# Questions and answers on a minibinder for a DUF1285 domain-containing protein

What is the target? It is a DUF1285 domain-containing protein from Alphaproteobacteria, and the sequence used here may be a single domain of it.

Target sequence: MSQKEIHNYDIRIATNGDWYHEGSKINRIELVKLFASVLHKKDDNKYWLITPKEEGTIEVDDAPFVITKFDHSGSNNSAKCWFTTNLGEEILLSKINPLRVEIDNQNNPRPYIYVFRGMEALILRSVYYEVVNFAVKDQSGEYGIWSDGSFFRIGYSD

What is the starting design? It is a minibinder of 65 residues, largely helical.

Starting binder sequence: MKKSDYEEIVEEVLKDPGMKNIVRKILRSFDIKALEKAYEKYKEQGDPKANFLEFLLELYRKIQR

In silico complex, binder last:
Amino acid sequence: MSQKEIHNYDIRIATNGDWYHEGSKINRIELVKLFASVLHKKDDNKYWLITPKEEGTIEVDDAPFVITKFDHSGSNNSAKCWFTTNLGEEILLSKINPLRVEIDNQNNPRPYIYVFRGMEALILRSVYYEVVNFAVKDQSGEYGIWSDGSFFRIGYSD
Amino acid sequence: MKKSDYEEIVEEVLKDPGMKNIVRKILRSFDIKALEKAYEKYKEQGDPKANFLEFLLELYRKIQR
């Protein structure tokens, strides 16, 4: 089995999903998609560009992806909710790609959806308002959204 | 995406030594013959994934040497 080279790439993903190399924004989405195609979150909670021969860490300020679009169809337990990342990945909210909401130290929600390879996308605030507007209350009094036969909780009103 | 758009992106990569180095390292990890087969398959099916594979193949050809 060949030995891998270990690197620290000078790449950073900002909270808004923009990618930077050596402090300069990468403006071409095709290059961003190329880098994202080998991006993983490992068990050390660091983000890595991983190839068979080389690995290198990058910096990620919050999540490596952001959600820029929310779509839905159906209602209640027949609903399907779709989230689209800034790189065009369409994700069905489901048990396989679940939503979770973290509350930060300023009591603001930070909602995430699981994408793949250990990684999540941060749902941008303007998109999250759409999610909240779609939400319904379950029997326990918690607000959430139905998708793909499951209920995903986002919190309580009041 | 237009083919001329890919050519512009490739030129930008070739002009930036740091970016070129990272891109070359990533592309060396790919099985180019498998990518070519996937490209032809998606192109015949009319699948938009063919566009991204075309970009990768063009970048690979220009950056290898």
């Amino acid at each position: 089995m060949s030995q891998k080279e270990i690197h620290n790439y000078d790449i950073r993903i900002a909270t808004n999903g923009d990618w930077y190399h050596e402090g300069s924004k990468i403006n071409r989405i095709e290059l961003v998609k190329l880098f994202a195609s080998v991006l993983h979150k490992k068990d050390d909670n660091k983000y890595w560009l991983i190839t068979p021969k080389e690995e290198g860490t990058i910096e990620v300020d919050d999540a490596p992806f952001v959600i820029t679009k929310f779509d839905h169809s159906g209602s209640n337990n027949s609903a399907k909710c779709w989230f689209t990342t800034n790189l065009g990945e369409e994700i069905l909210l489901s048990k396989i790609n679940p939503l979770r909401v973290e509350i930060d130290n300023q009591n603001n929600p930070r909602p995430y959806i699981y994408v793949f390879r250990g990684m999540e996308a941060l749902i941008l605030r303007s998109v999250y308002y759409e999610v909240v507007n779609f939400a319904v209350k379950d029997q326990s009094g918690e607000y959430g959204i139905w998708s793909d036969g499951s209920f995903f909780r986002i919190g309580y009103s009041d | 995406m237009k083919k001329s758009d890919y050519e512009e992106i490739v030129e930008e990569v070739l002009k930036d030594p740091g970016m070129k180095n990272i891109v070359r390292k990533i592309l060396r990890s790919f099985d180019i013959k498998a990518l070519e087969k996937a490209y032809e398959k998606y192109k015949e099916q009319g699948d938009p994934k063919a566009n991204f594979l075309e970009f990768l193949l063009e970048l690979y050809r220009k950056i290898q040497r």

How does it sit? Helix 2 of the binder supplies much of the contact. Its M19, I22, V23 and I26 lie against a mostly greasy patch of the target that includes H21, L34, F35 and V38. Nearer the binder's N-terminus, I9 and V13 on helix 1 reach the target's L31, while E8 and E12 form salt bridges with the target's R28. Helix 4 adds F52, F55 and L56, which touch the target's K33, E30 and L34 respectively. At another edge, the binder's K25 pairs with the target's E54.

How far can the answers be trusted? The structures are computed models, and each verdict on binding is a prediction drawn from the modelled interface, not a measurement. Each variant is compared with the parent, meaning the best design so far.

## Helix 2 and helix 4 against the target's helical stretch

How would you characterise the binding of the V23L variant?

Predicted binding is essentially unchanged, so the starting design remains the parent. V23 sits on helix 2 of the binder and touches the target's L34 and F35. Leucine touches the same two residues. Both side chains are greasy and differ little in size, which probably explains why the swap is tolerated.

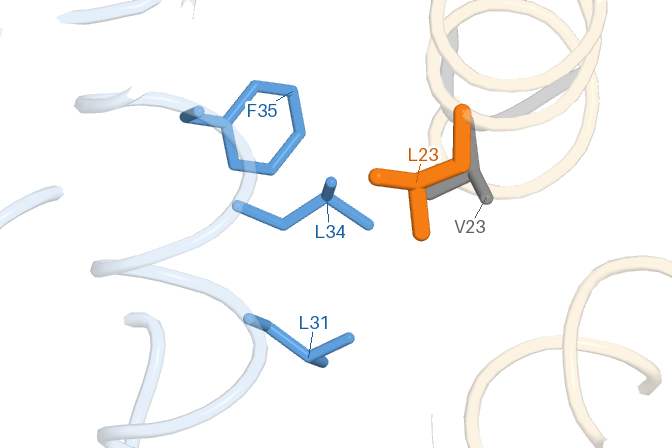
V23L on binder helix 2, with the old side chain in gray, the new one in orange, and target residues L31, L34 and F35 in blue. In every panel, a dashed line is a polar contact in that particular model; the text follows the consensus of the predictions, so the two can differ.

So if I introduce F55R, does binding go down?

Yes, the prediction is a plain drop, and the parent is kept. F55, on helix 4 of the binder, rests against the target's E30. An arginine might be expected to pair with that acidic residue, but the model gives it no reliable position. Opposite charge alone apparently does not make up for the lost aromatic bulk.

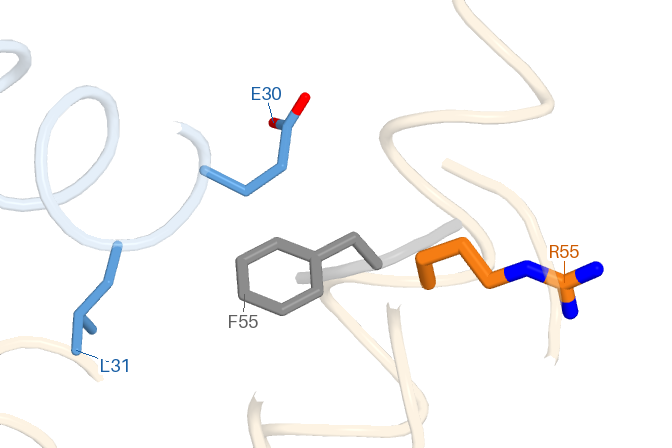
F55R on binder helix 4, with target residues E30 and L31.

Could V23A give the binder a tighter hold on the target?

No, a much looser hold is predicted, and V23 stays in the parent. The valine's contacts with the target's L34 and F35 are not reliably replaced by alanine. The likely reason is size: alanine is greasy too, but too short to fill the space that valine or leucine fills.

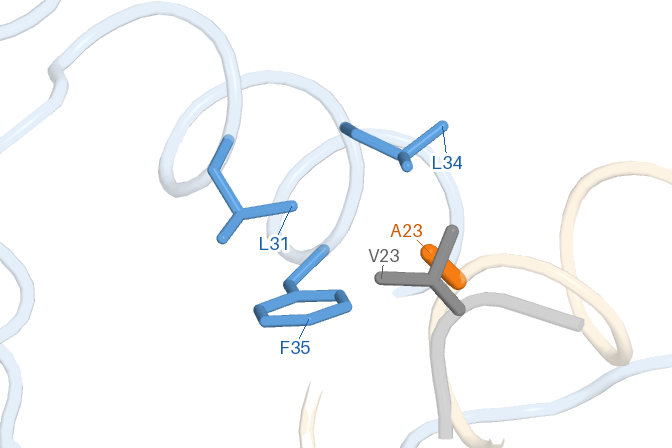
V23A on binder helix 2, with target residues L31, L34 and F35.

How would you characterise the binding of the F55L variant?

Predicted binding is about the same, so the parent does not change. Leucine at this helix 4 position still touches the target's E30, as the phenylalanine does, and the neighbouring F52 of the binder now reaches E30 as well. It seems that a bulky greasy side chain is enough here and that an aromatic ring is not essential.

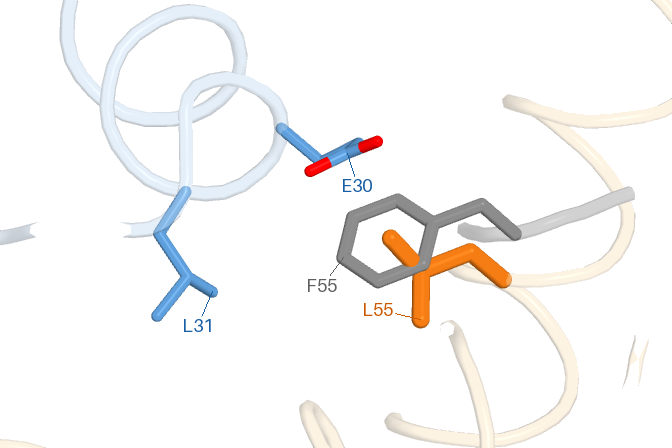
F55L on binder helix 4, with target residues E30 and L31.

So if I introduce I26Q, does binding go down?

Yes, and the predicted loss is large; the parent keeps its isoleucine. On helix 2 of the binder, I26 touches the target's L34, F35 and V38, all of them greasy. The model does not settle on a place for the glutamine. A polar side chain is probably a poor match for such surroundings, since it gives up contact with water and gets little back.

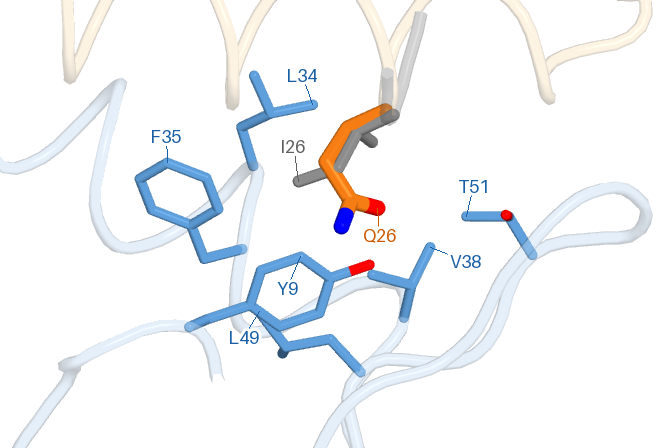
I26Q on binder helix 2, with target residues Y9, L34, F35, V38, L49 and T51.

Could F55H give the binder a tighter hold on the target?

No, the hold is predicted to be looser, so F55 remains in the parent. Histidine has an aromatic ring, yet the contact that F55 makes with the target's E30 is not dependably rebuilt. Histidine is more polar than phenylalanine or leucine, and that is the likely handicap at this helix 4 position.

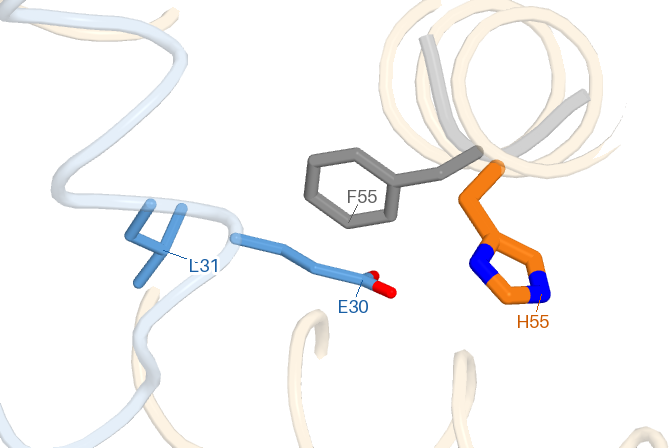
F55H on binder helix 4, with target residues E30 and L31.

## The N-terminal loop, helix 1 and the edge of helix 2

How would you characterise the binding of the D5K variant?

Improved binding is predicted, and the variant with K5 becomes the new parent. Residue 5 is in the loop before helix 1 of the binder, and neither the aspartate nor the lysine makes a steady contact with the target. The binder's M1 even loses its touch on the target's E30. The contacts therefore do not explain the gain. The mutation does replace a negative charge with a positive one, and a longer-range charge effect is possible but unproven.

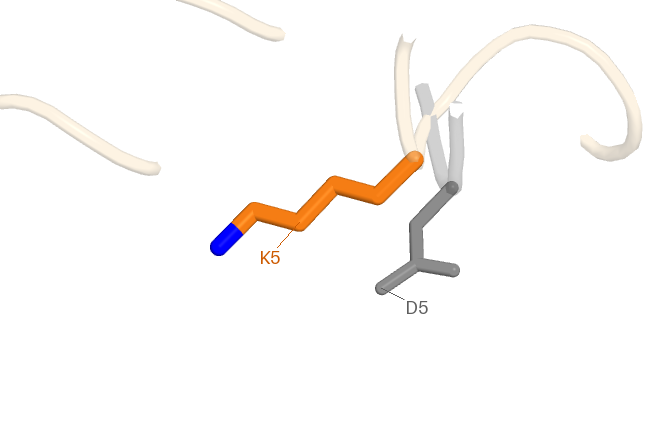
D5K in the binder's N-terminal loop, where no target residue is close enough to be drawn.

So if I introduce M19S, does binding go down?

Yes, a large drop is predicted, and the parent carrying K5 stands. M19, on helix 2 of the binder, touches the target's H21, I26 and F35. Serine is given no trustworthy placement there. It is both much smaller and more polar than methionine, so it probably cannot cover the same greasy surface.

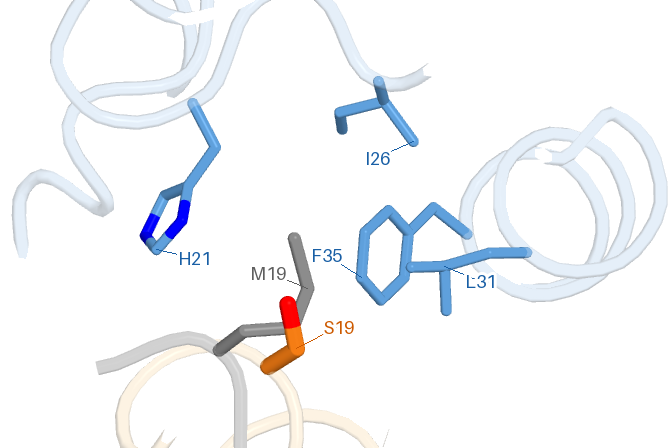
M19S on binder helix 2, with target residues H21, I26, L31 and F35.

Could I9A give the binder a tighter hold on the target?

No, a looser hold is predicted, so the parent retains I9. This helix 1 residue touches the target's R28, E30 and L31, whereas alanine keeps only R28. The model does show compensation: the side chain of the binder's E12 hydrogen-bonds to the backbone of the target's N27 and also touches L31, and the binder's D16 hydrogen-bonds to the target's H21. These new contacts do not appear to repay the loss of greasy bulk.

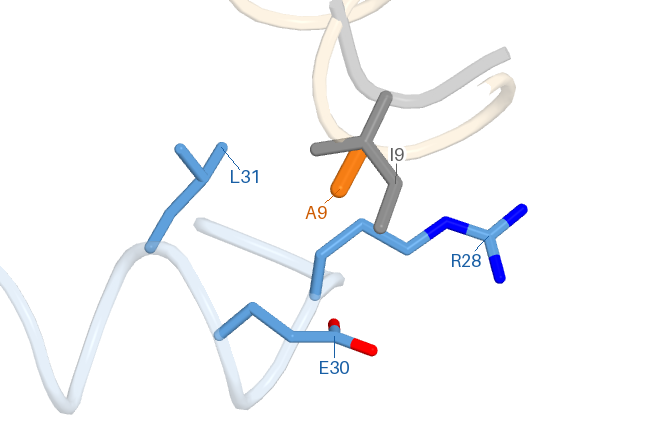
I9A on binder helix 1, with target residues R28, E30 and L31.

How would you characterise the binding of the K25A variant?

Improved binding is predicted, and A25 joins K5 in the new parent. In helix 2 of the binder, K25 both touches the target's E54 and forms a salt bridge with it. Alanine keeps the touch but cannot keep the salt bridge. Going by contacts alone, this should be a loss, so they do not account for the result. One cautious reading is that this charge pair is worth little in the model.

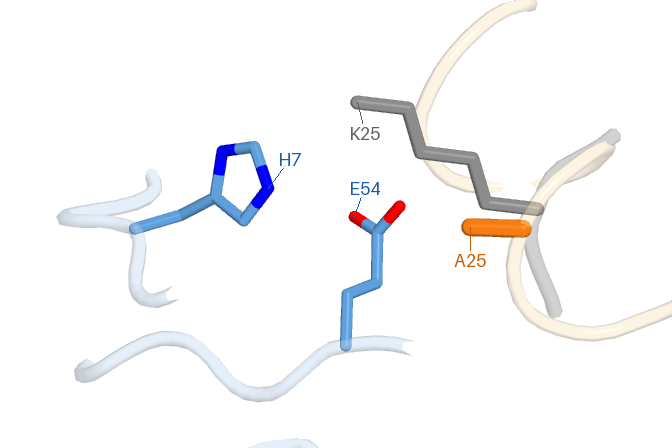
K25A on binder helix 2, with target residues H7 and E54.

## Helix 4 beside the target's L31 and L34

So if I introduce L56Y, does binding go down?

Yes, it is predicted to weaken, and the parent is unchanged. Both L56 and the tyrosine that replaces it on helix 4 touch the target's L34, so the direct contact survives. The differences lie on helix 1 of the binder, where I9 no longer touches the target's E30 and E12 no longer lies against R28. Perhaps the larger, more polar tyrosine disturbs the fit nearby.

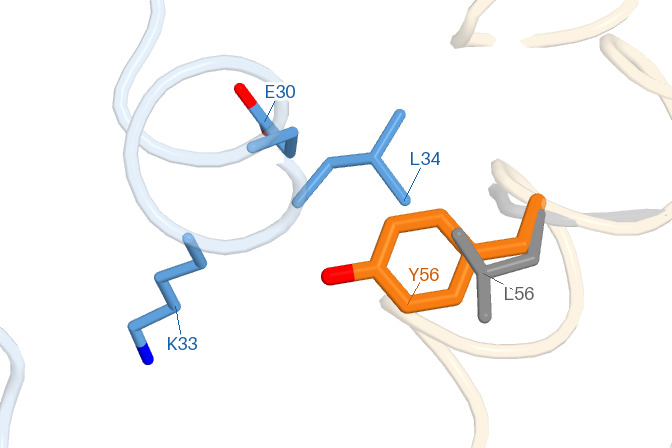
L56Y on binder helix 4, with target residues E30, K33 and L34.

Could L59F give the binder a tighter hold on the target?

No, the prediction is a looser hold, and L59 stays in the parent. This helix 4 leucine makes only marginal contact with the target's L34. Phenylalanine reaches both L31 and L34, which looks like a gain. Elsewhere, however, the binder's E12 stops lying against the target's R28, and F55 loses its touch on L31. The added bulk may come at its neighbours' expense.

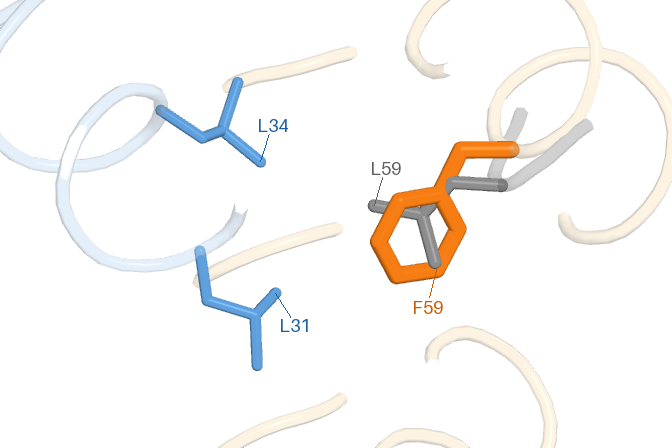
L59F on binder helix 4, with target residues L31 and L34.

## Helix 2, the N-terminal loop and helix 4 revisited

How would you characterise the binding of the I22V variant?

Severely impaired binding is predicted, so the parent keeps I22. In the current parent, this helix 2 isoleucine touches the target's Y9, I11 and F35. Valine touches only F35. It is just as greasy but slightly smaller, and that small loss of reach is the likely reason for such a large penalty.

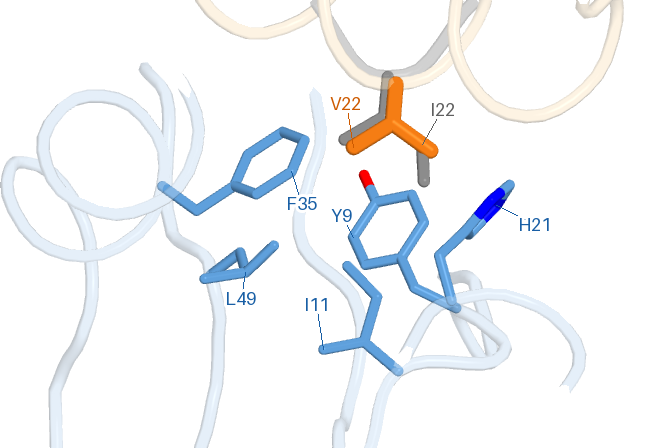
I22V on binder helix 2, with target residues Y9, I11, H21, F35 and L49.

So if I introduce Y6L, does binding go down?

Yes, a drop is predicted, and Y6 stays in the parent. In the binder's N-terminal loop, Y6 rests against the target's E30, while leucine finds no steady partner. The binder's K5 does gain a salt bridge with E30, but F55 loses its contact with the target's L31. Leucine lacks tyrosine's aromatic ring and hydroxyl, and the new charge pair does not seem to make up for them.

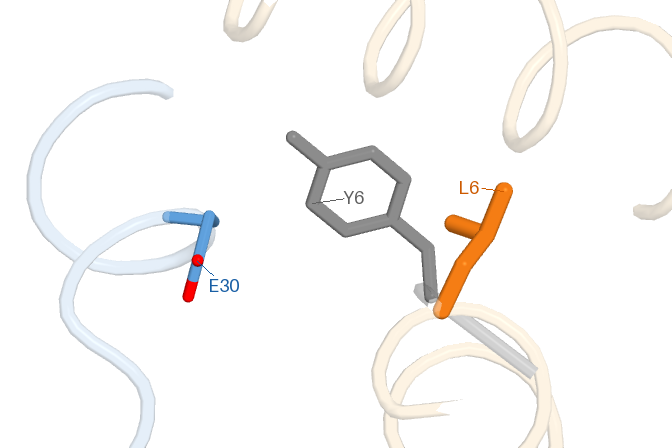
Y6L in the binder's N-terminal loop, with target residue E30.

Could F55R give the binder a tighter hold on the target, now that the parent carries K5 and A25?

No, a far looser hold is predicted, a heavier loss than the same mutation causes in the starting design. The parent is retained. Here F55 touches the target's L31 as well as E30, and the arginine again has no dependable position. With a greasy contact also at stake, a charged side chain is probably an even poorer substitute.

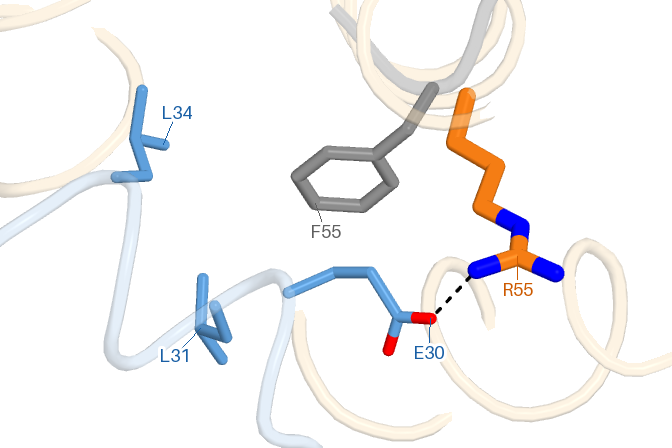
F55R on binder helix 4 in the later parent, with target residues E30, L31 and L34.

How would you characterise the binding of the I22M variant?

Impaired binding is predicted, though the loss is smaller than with valine, and the parent holds on to I22. Methionine keeps the isoleucine's contacts with the target's Y9, I11 and F35 and adds H21. The contact list would suggest an equal or better fit, so it does not explain the loss.

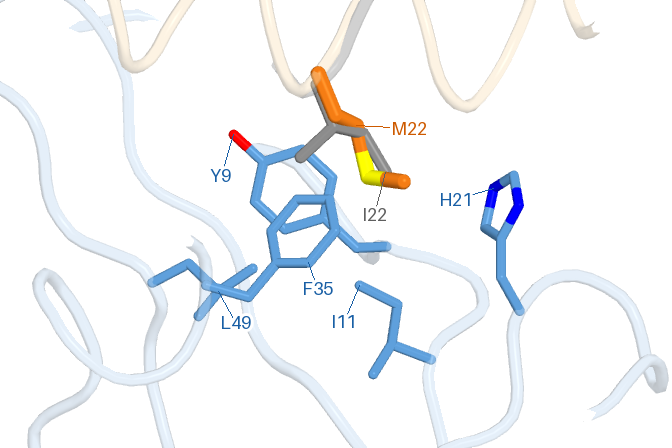
I22M on binder helix 2, with target residues Y9, I11, H21, F35 and L49.

## Helix 1 at L31 and helix 2 at the F35 patch

So if I introduce V13A, does binding go down?

Yes, the prediction is a plain drop, and V13 remains in the parent. On helix 1 of the binder, valine and alanine both touch the target's L31. The contact persists in name, but alanine is smaller and probably buries less greasy surface.

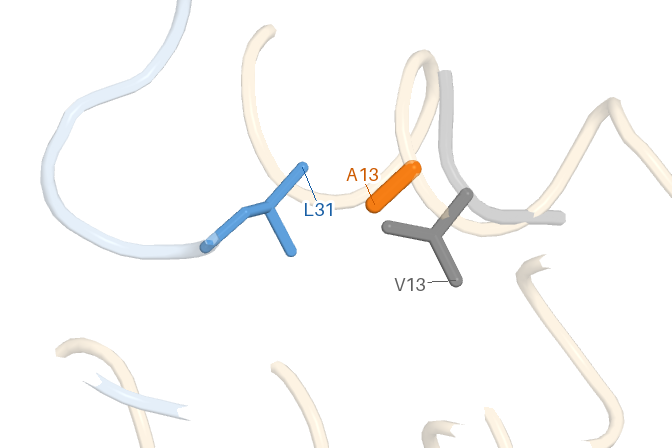
V13A on binder helix 1, with target residue L31.

Could I26V give the binder a tighter hold on the target?

Yes, a tighter hold is predicted, and the variant with V26 becomes the parent. On helix 2 of the binder, valine keeps the isoleucine's contacts with the target's L34, F35 and V38 and adds T51. Around it, the binder's R28 gains a touch on the target's P52, S29 loses one there, and E12 no longer lies against the target's R28. Valine stays greasy while being slightly smaller, which may simply suit this spot better.

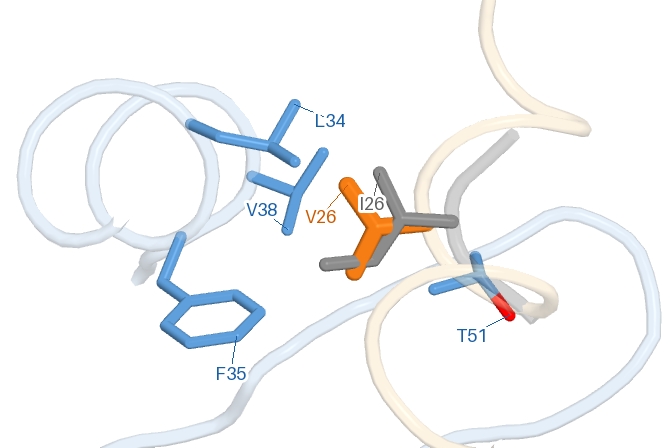
I26V on binder helix 2, with target residues L34, F35, V38 and T51.

Which design is the overall best? It is this last parent, which carries D5K, K25A and I26V. It is predicted to bind far better than the starting design, and its modelled interface is a confident one.

Final binder sequence: MKKSKYEEIVEEVLKDPGMKNIVRAVLRSFDIKALEKAYEKYKEQGDPKANFLEFLLELYRKIQR

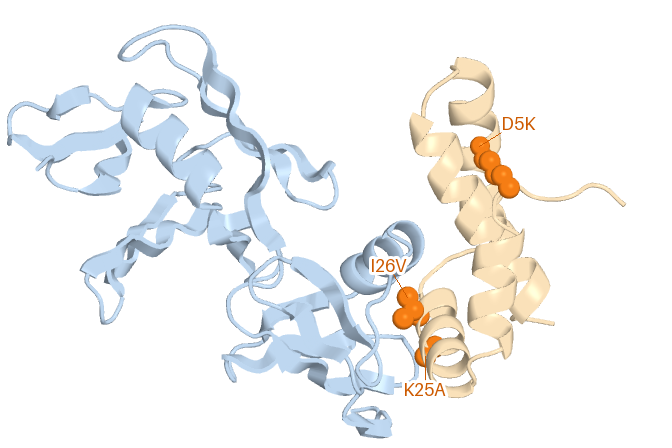
The whole final complex, with the target in pale blue, the binder in pale orange, and the side chains that differ from the start shown as orange spheres.

## What this target wants from a binder

Which positions carry the interface? The predictions point first to helix 2 of the binder, where M19, I22, V23 and V26 cover the target's F35 and its neighbours. All four places favor greasy side chains, but size matters at each in its own way. Position 22 favors isoleucine over both valine and methionine. Position 23 accepts valine or leucine but not alanine. Position 26 favors valine over isoleucine, and glutamine fares very badly. At position 19, methionine is far better than serine, the only alternative tried.

What do the flanks need? On helix 1, the predictions favor isoleucine at 9 and valine at 13 over alanine, in keeping with a need for greasy bulk near the target's L31. On helix 4, position 55 takes phenylalanine or leucine, but not arginine or histidine, even with the acidic E30 close by. Leucine is favored over tyrosine at 56 and over phenylalanine at 59, so more bulk is not always better. In the N-terminal loop, tyrosine at 6 is favored over leucine.

What about charge? Lysine is favored over aspartate at 5, and alanine over lysine at 25, though the contacts explain neither preference. The salt bridges from the binder's E8 and E12 to the target's R28 persist in the final model, but neither glutamate is ever mutated, so their worth is untested. The final model also places the binder's D16 near the target's E22, a pair of like charges that could be worth relieving, which is likewise untested.

What should be avoided? The predictions argue against polar or undersized side chains in the greasy centre, and against trading greasy contact for a hoped-for charge pair. They also caution against judging a mutation by its contact list alone: I22M gains a contact and is predicted to bind worse, while K25A gives up a salt bridge and is predicted to bind better.